Designing a minibinder against a PDZ domain-containing protein from Ovalentaria

Target sequence, possibly a single domain of the protein: MERRGRAGLQPAGAGEGGGWVLVEARLQGGAPWGFTVQGGLEHGQPLIISKVEEGGKADSVERPLLAGDEIIIINGVELSGYRQEAIALIKGSFKTLQLTVRRFLSTYFSCHLVKSGENSSFL

Starting binder sequence: KEFTKKEIKKLKKKFMKRLKKHKKKIEEWLKKEKLSKKVRKKVLKNYDEDEKEFEKEFEEFEDNGQSEEFFEFLQEIQKRMQ

In silico complex, binder last:
Amino acid sequence: MERRGRAGLQPAGAGEGGGWVLVEARLQGGAPWGFTVQGGLEHGQPLIISKVEEGGKADSVERPLLAGDEIIIINGVELSGYRQEAIALIKGSFKTLQLTVRRFLSTYFSCHLVKSGENSSFL
Amino acid sequence: KEFTKKEIKKLKKKFMKRLKKHKKKIEEWLKKEKLSKKVRKKVLKNYDEDEKEFEKEFEEFEDNGQSEEFFEFLQEIQKRMQ
């Protein structure tokens, strides 16, 4: 396991499996935001961005969202993990949307995303 | 087409009224979904913040030039809030 492969701006020692970073994204202009989510506590799974539309709003910000990102905060609200909670917060954002996601730097996590496809919500 | 000041005032009144109706639909939907009070309050607070920003952009559309970006956003709002 490499602890030194982390970005220098993130807390050292965070996360198992090689670390992770937090990414904040501020999207403008309303839906469609250009990403899909899957999982959620309703299914015993983390809430994960499953796809980011090339050239969409989520792809076009300074720090783009990526497939595999775990959504943890929406508009300053730390999620409990339920997908319906996240959808509600996003639906209330007809003009601006702020997300904080956890991005794992491990190849293992990327492999798990390839298997996921059920219960997606396009946003 | 460039809009007159009178037409812009009519558009603003129309869209602000539509946003209030849409907010009520969101409130009803939130209750049906059995979301916590914390989440419901934050959803509605963020909606109010977006309304304030929208109203500022409407004033800028009136005063500083009639942006195609903002006009396209109005068309999207009209479509989404049917």

All structures and binding outcomes here are computed rather than measured.

The binder's E51, in helix 2, rests against the target's F94. If we make E51->K, do we lose predicted affinity? Yes, it falls relative to the starting design, which remains the current lead. K51 finds no lasting partner. The binder's H22 now touches F94, but its M81 leaves that ring and its D50 loses a hydrogen bond to the target's T96. Reversing the charge may unsettle the packing around F94.

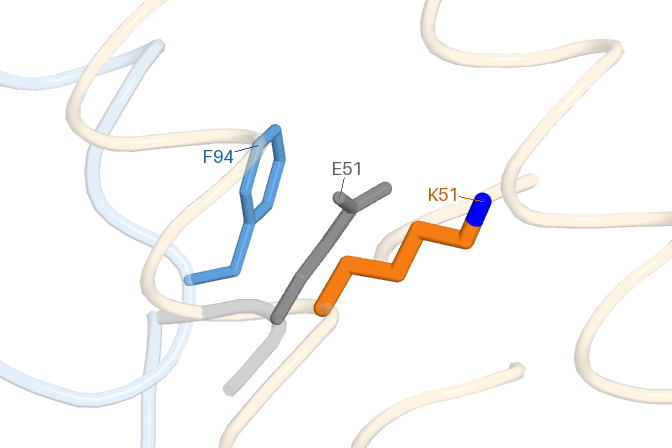
E51->K beside the target's F94, with the old side chain gray, the new one orange and target residues blue. Dashes in these pictures mark polar contacts in a single prediction; the text follows the consensus of the predictions, so the two can differ.

The binder's F54, also in helix 2, leans on the same target ring. Say what F54->Y does to the interaction. It loosens the modelled interaction, and the mutant is dropped. Y54 touches both F94 and K95 of the target, while the binder's E57 and F73 stop packing against K95. The added hydroxyl may crowd these neighbours without earning a hydrogen bond to the target.

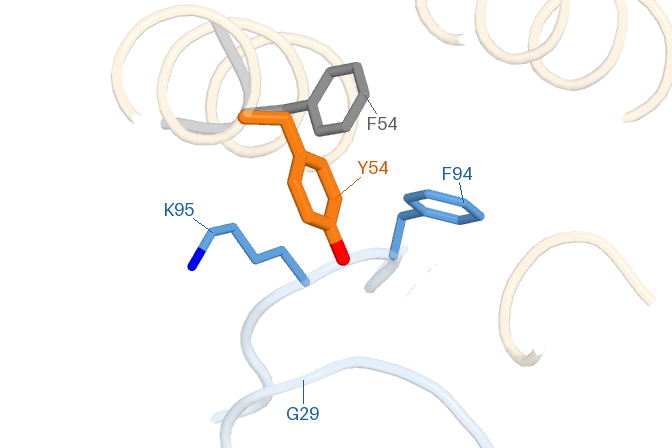
F54->Y with the target's G29, F94 and K95.

L19 in the binder's first helix touches the target's F94, and V39 in its second touches the target's E85. How would you describe the impact of L19->A/V39->T on binding? Strongly negative, most likely. The mutant cannot be placed reliably on the target and is discarded. Alanine shortens a hydrophobic side chain and threonine makes another more polar, so either replacement could be responsible.

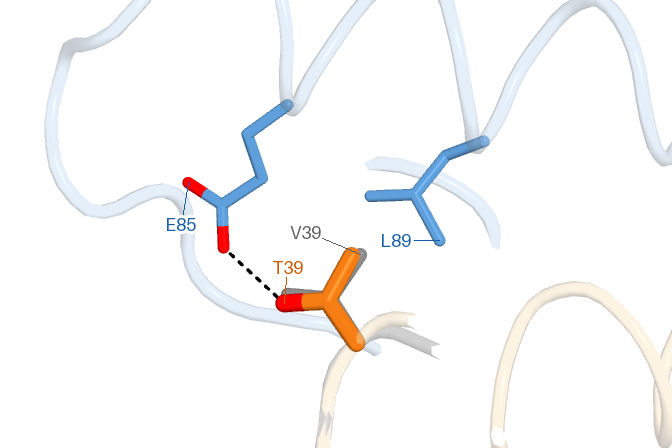
V39->T with the target's E85 and L89.

The binder's I26, in helix 1, only grazes the target's K91, while its E51 lies against F94. If we make I26->Y/E51->M, do we lose predicted affinity? Yes, it drops, and the current lead stands. Y26 hydrogen-bonds to the backbone of the target's A88 and touches K91 and G92. However, M51 loses hold of F94, as lysine did, and the binder's W29 leaves K91. New contacts may simply displace useful ones, though the two replacements cannot be judged separately.

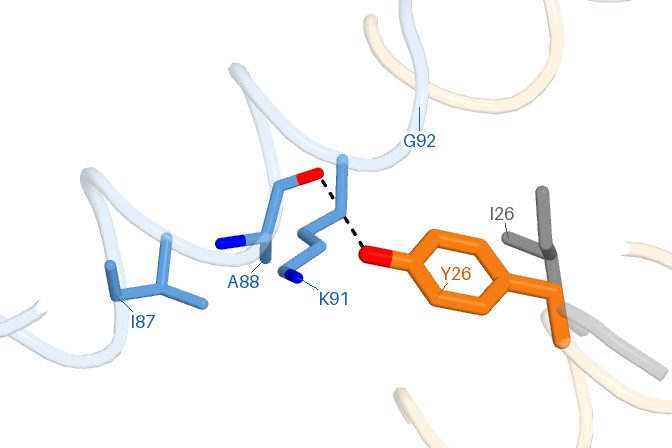
I26->Y with the target's I87, A88, K91 and G92.

R80, in the binder's third helix, lies along the target's loop residues G30 and A31 and hydrogen-bonds to the A31 backbone. Say what R80->H does to the interaction. The predicted interaction weakens, so arginine stays for now. H80 still touches A31 but loses G30 and the hydrogen bond. In this pose, histidine is probably too short to do arginine's job.

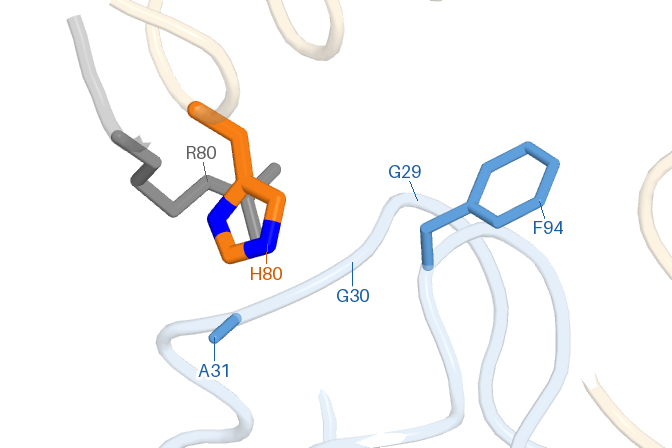
R80->H with the target's G29, G30, A31 and F94.

L35, in the loop between the binder's first two helices, sits against the target's Q84, and the binder's F54 meets F94. How would you describe the impact of L35->N/F54->L on binding? Very damaging, by prediction, and the mutant is set aside. No dependable bound arrangement emerges. One replacement makes a hydrophobic contact polar and the other removes an aromatic ring, and either or both could explain the loss.

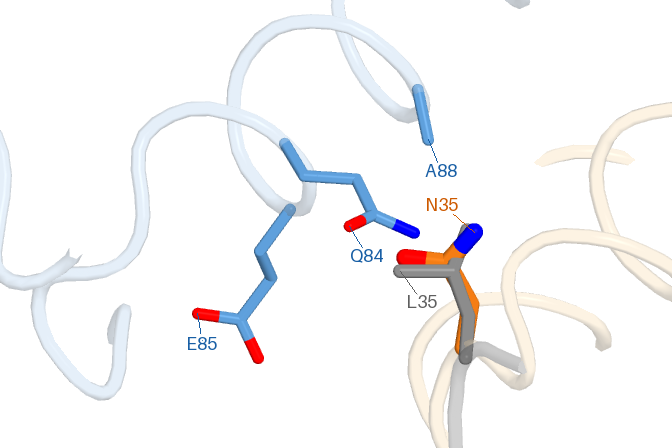
L35->N with the target's Q84, E85 and A88.

The binder's V43, in helix 2, nestles against A88 and L89 on the target's helix, while its M81, in helix 3, touches F94. If we make V43->W/M81->D, do we lose predicted affinity? Yes, a great deal, and neither replacement is kept. The mutant has no convincing position on the target. Tryptophan may be too bulky for valine's space, and aspartate brings a charge to a hydrophobic ring, but their effects are not separated.

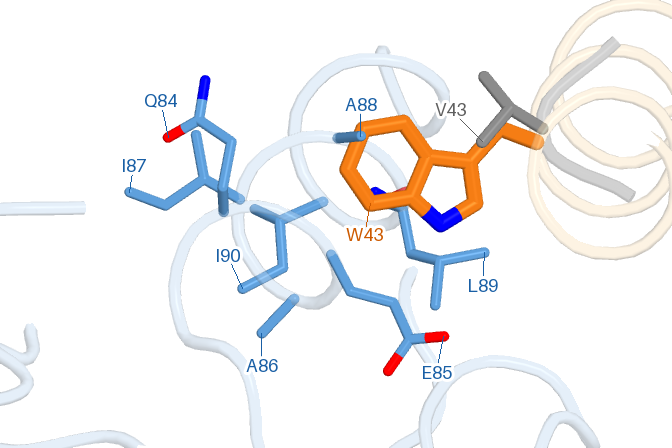
V43->W laid onto the earlier design's pose, with target residues Q84 through I90.

Take the binder's V43 again, with its contacts to the target's A88 and L89. Say what V43->K alone does to the interaction. It loosens the computed interaction severely, and the current lead is unchanged. Again the binder finds no reliable placement, and here a single replacement is responsible. A long, charged side chain probably cannot fit this close, nonpolar contact. Together with the tryptophan mutant, this suggests a need for something compact and hydrophobic.

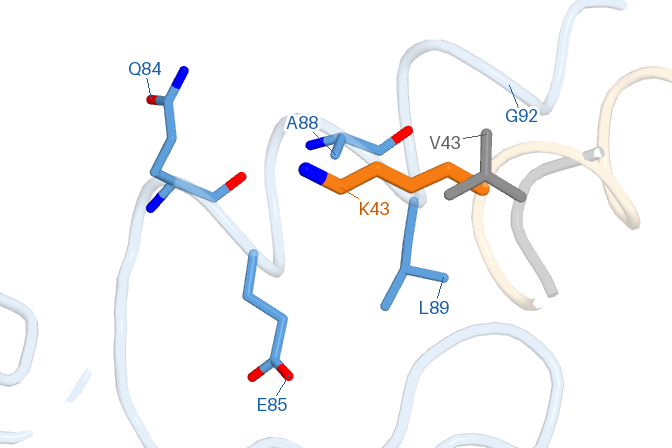
V43->K laid onto the earlier design's pose, with the target's Q84, E85, A88, L89 and G92.

The binder's L35 touches the target's Q84, and its E57, in helix 2, forms a salt bridge with the target's K95. How would you describe the impact of L35->I/E57->Q on binding? Sharply negative, most likely, so the mutant is rejected. Conservative as the replacements look, the bound position becomes uncertain. Glutamine gives up the salt bridge's charge, while isoleucine branches nearer the backbone and may distort the loop. Either could matter.

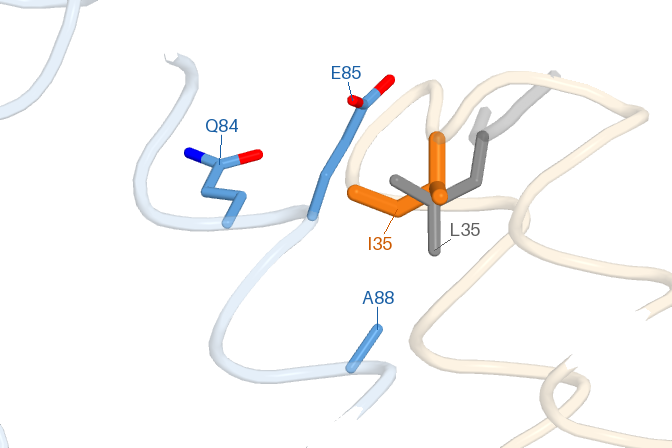
L35->I with the target's Q84, E85 and A88.

In the binder's first helix, L19 touches the target's F94 and E33 hydrogen-bonds to the target's Q84. If we make L19->R/E33->Y, do we lose predicted affinity? Yes, heavily, and the starting design remains the current lead. No trustworthy complex is obtained. Arginine puts a charge in the hydrophobic cluster around F94, and tyrosine may be the wrong shape to bond with Q84. The pair does not reveal which costs more.

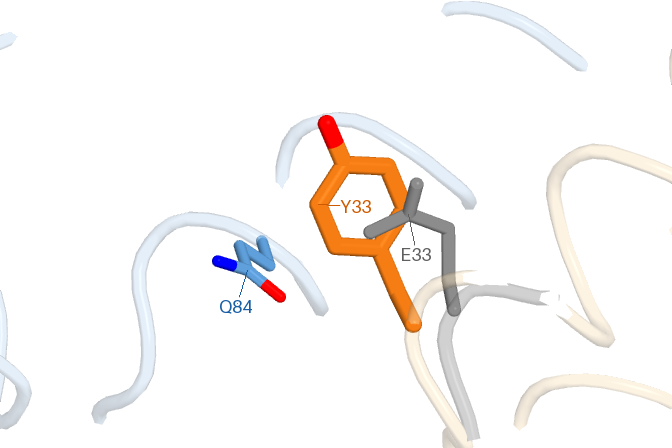
E33->Y beside the target's Q84.

The binder's D50, in helix 2, lies against the target's F94 and K95. It hydrogen-bonds to the backbone of F94, K95 and T96, and to the T96 side chain. Say what D50->I does to the interaction. It tightens the predicted interaction, and this mutant becomes the current lead. I50 packs against the target's G92 and F94, and the binder shifts. Its I26, W29 and L30 gain contacts with the target's K91, Q84 and A88 respectively, while its K42 leaves V77, V43 leaves A88 and N46 leaves N75. Burying aspartate means stripping water from a charge, a cost its hydrogen bonds may not have repaid. Isoleucine avoids that cost and seems to let helix 1 settle closer.

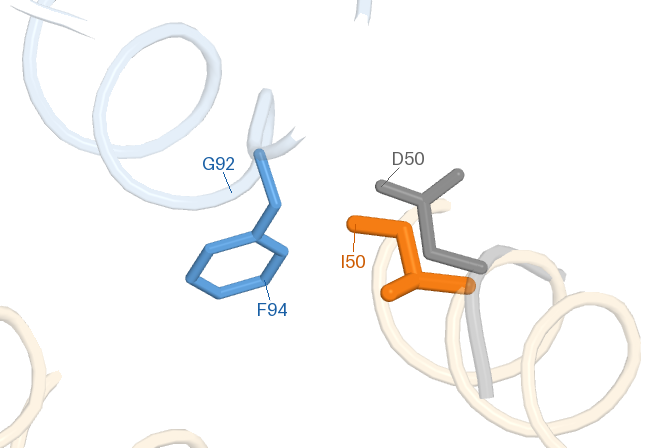
D50->I with the target's G92 and F94, the old binder laid onto the new pose.

In the current lead, N46 in helix 2 touches the target's V77 and L89, and R80 in helix 3 touches only the target's A31. How would you describe the impact of N46->H/R80->Q on binding? Positive, most likely, and both replacements join I50 in the current lead. H46 keeps the same partners, while Q80 merely brushes the target's G30, A31, S93 and F94. Elsewhere, the binder's H22 gains a hydrogen bond to the K91 backbone, its I26 reaches A88 and its K42 returns to V77. Histidine may cover the hydrophobic patch better, although neither replacement can claim the gain alone. Arginine had already lost its hydrogen bond, which may explain why shortening it is tolerated here, unlike in R80->H.

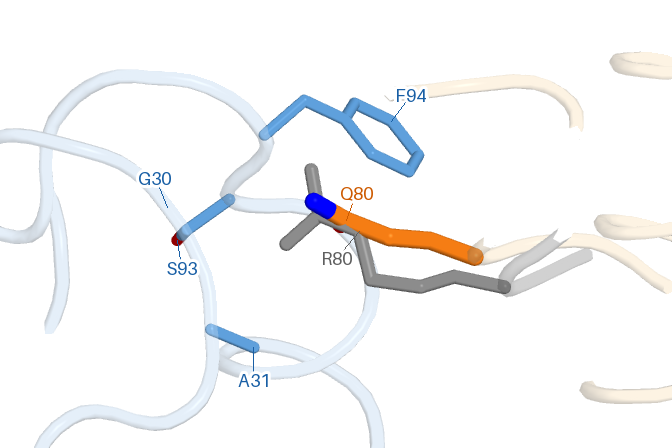
R80->Q with the target's G30, A31, S93 and F94.

The binder's R18, in helix 1, has no regular contact with the target, while its V39 now touches the target's Y82 and E85. If we make R18->A/V39->I, do we lose predicted affinity? No, it is about the same, and the current lead is retained. A18 also stays clear of the target, and I39 adds a contact with the target's S80. Position 18 probably contributes little to the interface.

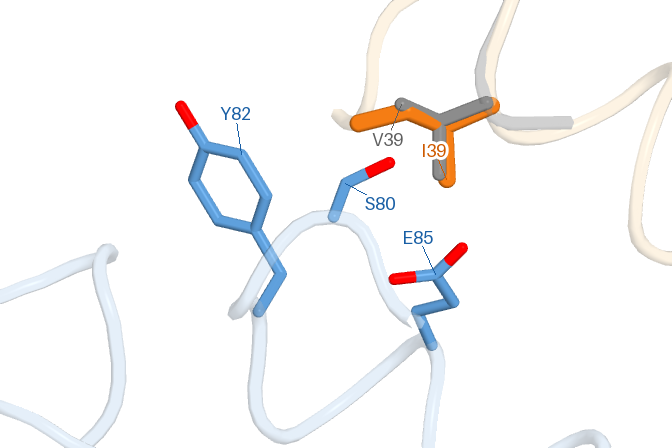
V39->I, from the R18->A/V39->I mutant, with the target's S80, Y82 and E85.

Now consider only the binder's V39, against the target's Y82 and E85. Say what V39->I does to the interaction. Nothing notable; the modelled interaction holds, and valine stays. I39 again reaches the target's S80, so there seems to be room for an extra carbon but little reward for it. This also suggests that R18->A was not masking a gain.

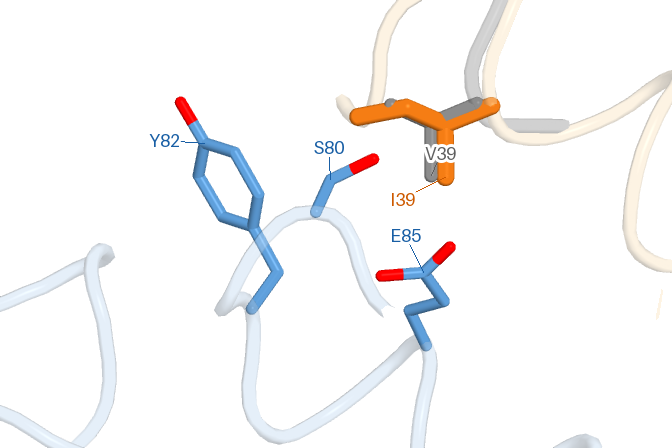
V39->I alone, with the target's S80, Y82 and E85.

The binder's F73, in helix 3, rests on the target's F94 and K95. How would you describe the impact of F73->L on binding? Negligible, most likely, and the replacement is not carried forward. L73 keeps K95 but lets go of F94. Other binder side chains surround that ring, which may make this contact dispensable.

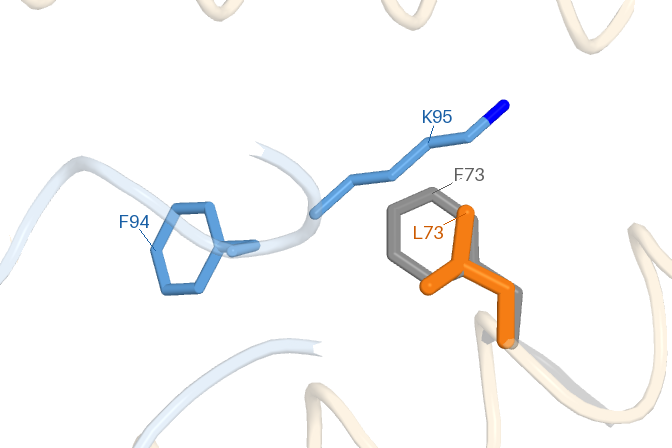
F73->L with the target's F94 and K95.

The binder's Y47, in helix 2, lies over the target's G92 and hydrogen-bonds to the backbone of A88 and G92. If we make Y47->Q, do we lose predicted affinity? Yes, it falls steeply, so tyrosine stays. Q47 hardly reaches either residue, and the binder's I26, W29 and L30 each lose a contact with the target's helix. New hydrogen bonds from its W29 to Q84 and H46 to N75, and a salt bridge from its E57 to K95, do not compensate. Tyrosine probably suits this spot because its ring covers the exposed surface at glycine while its hydroxyl reaches the backbone.

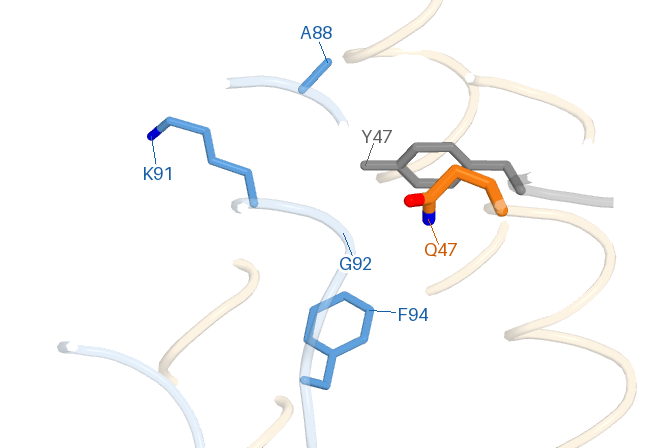
Y47->Q with the target's A88, K91, G92 and F94.

The best design overall carries N46->H/D50->I/R80->Q. It is predicted to bind far better than the starting design, with a confidently modelled interface.

Final binder sequence: KEFTKKEIKKLKKKFMKRLKKHKKKIEEWLKKEKLSKKVRKKVLKHYDEIEKEFEKEFEEFEDNGQSEEFFEFLQEIQKQMQ

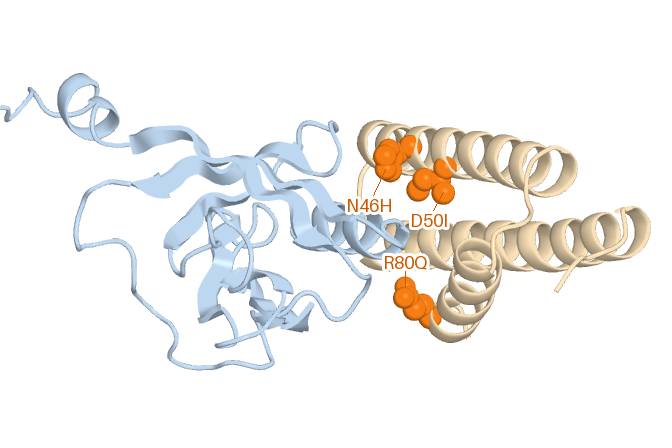
The final complex, with the target pale blue, the binder pale orange and the side chains that differ from the start as orange spheres.

The predictions favor a binder that covers the target's helix from Q84 to G92 and surrounds the neighbouring F94 with hydrophobic side chains. The clearest preferences on the binder are a compact nonpolar residue at 43 against L89, tyrosine at 47 bonding to the A88 and G92 backbone, and isoleucine rather than aspartate at 50 over G92. The binder's L19, F54, I77 and M81 gather around F94, with phenylalanine preferred to tyrosine at 54. Its I26, W29, L30 and L35 line the target's helix, and its H22, E33 and K42 add polar links to K91, Q84 and E85 respectively. H46 and Q80 are favored as a pair.

The models tolerate alanine at binder position 18, isoleucine at 39 and leucine at 73. They argue against lysine at 43 or 51 and glutamine at 47. Less certainly, since these changes came in pairs, they discourage bulk at 43, charge at 19 or 81, and replacing L35. Above all, they favor close nonpolar packing with well-placed hydrogen bonds over adding polar contacts for their own sake.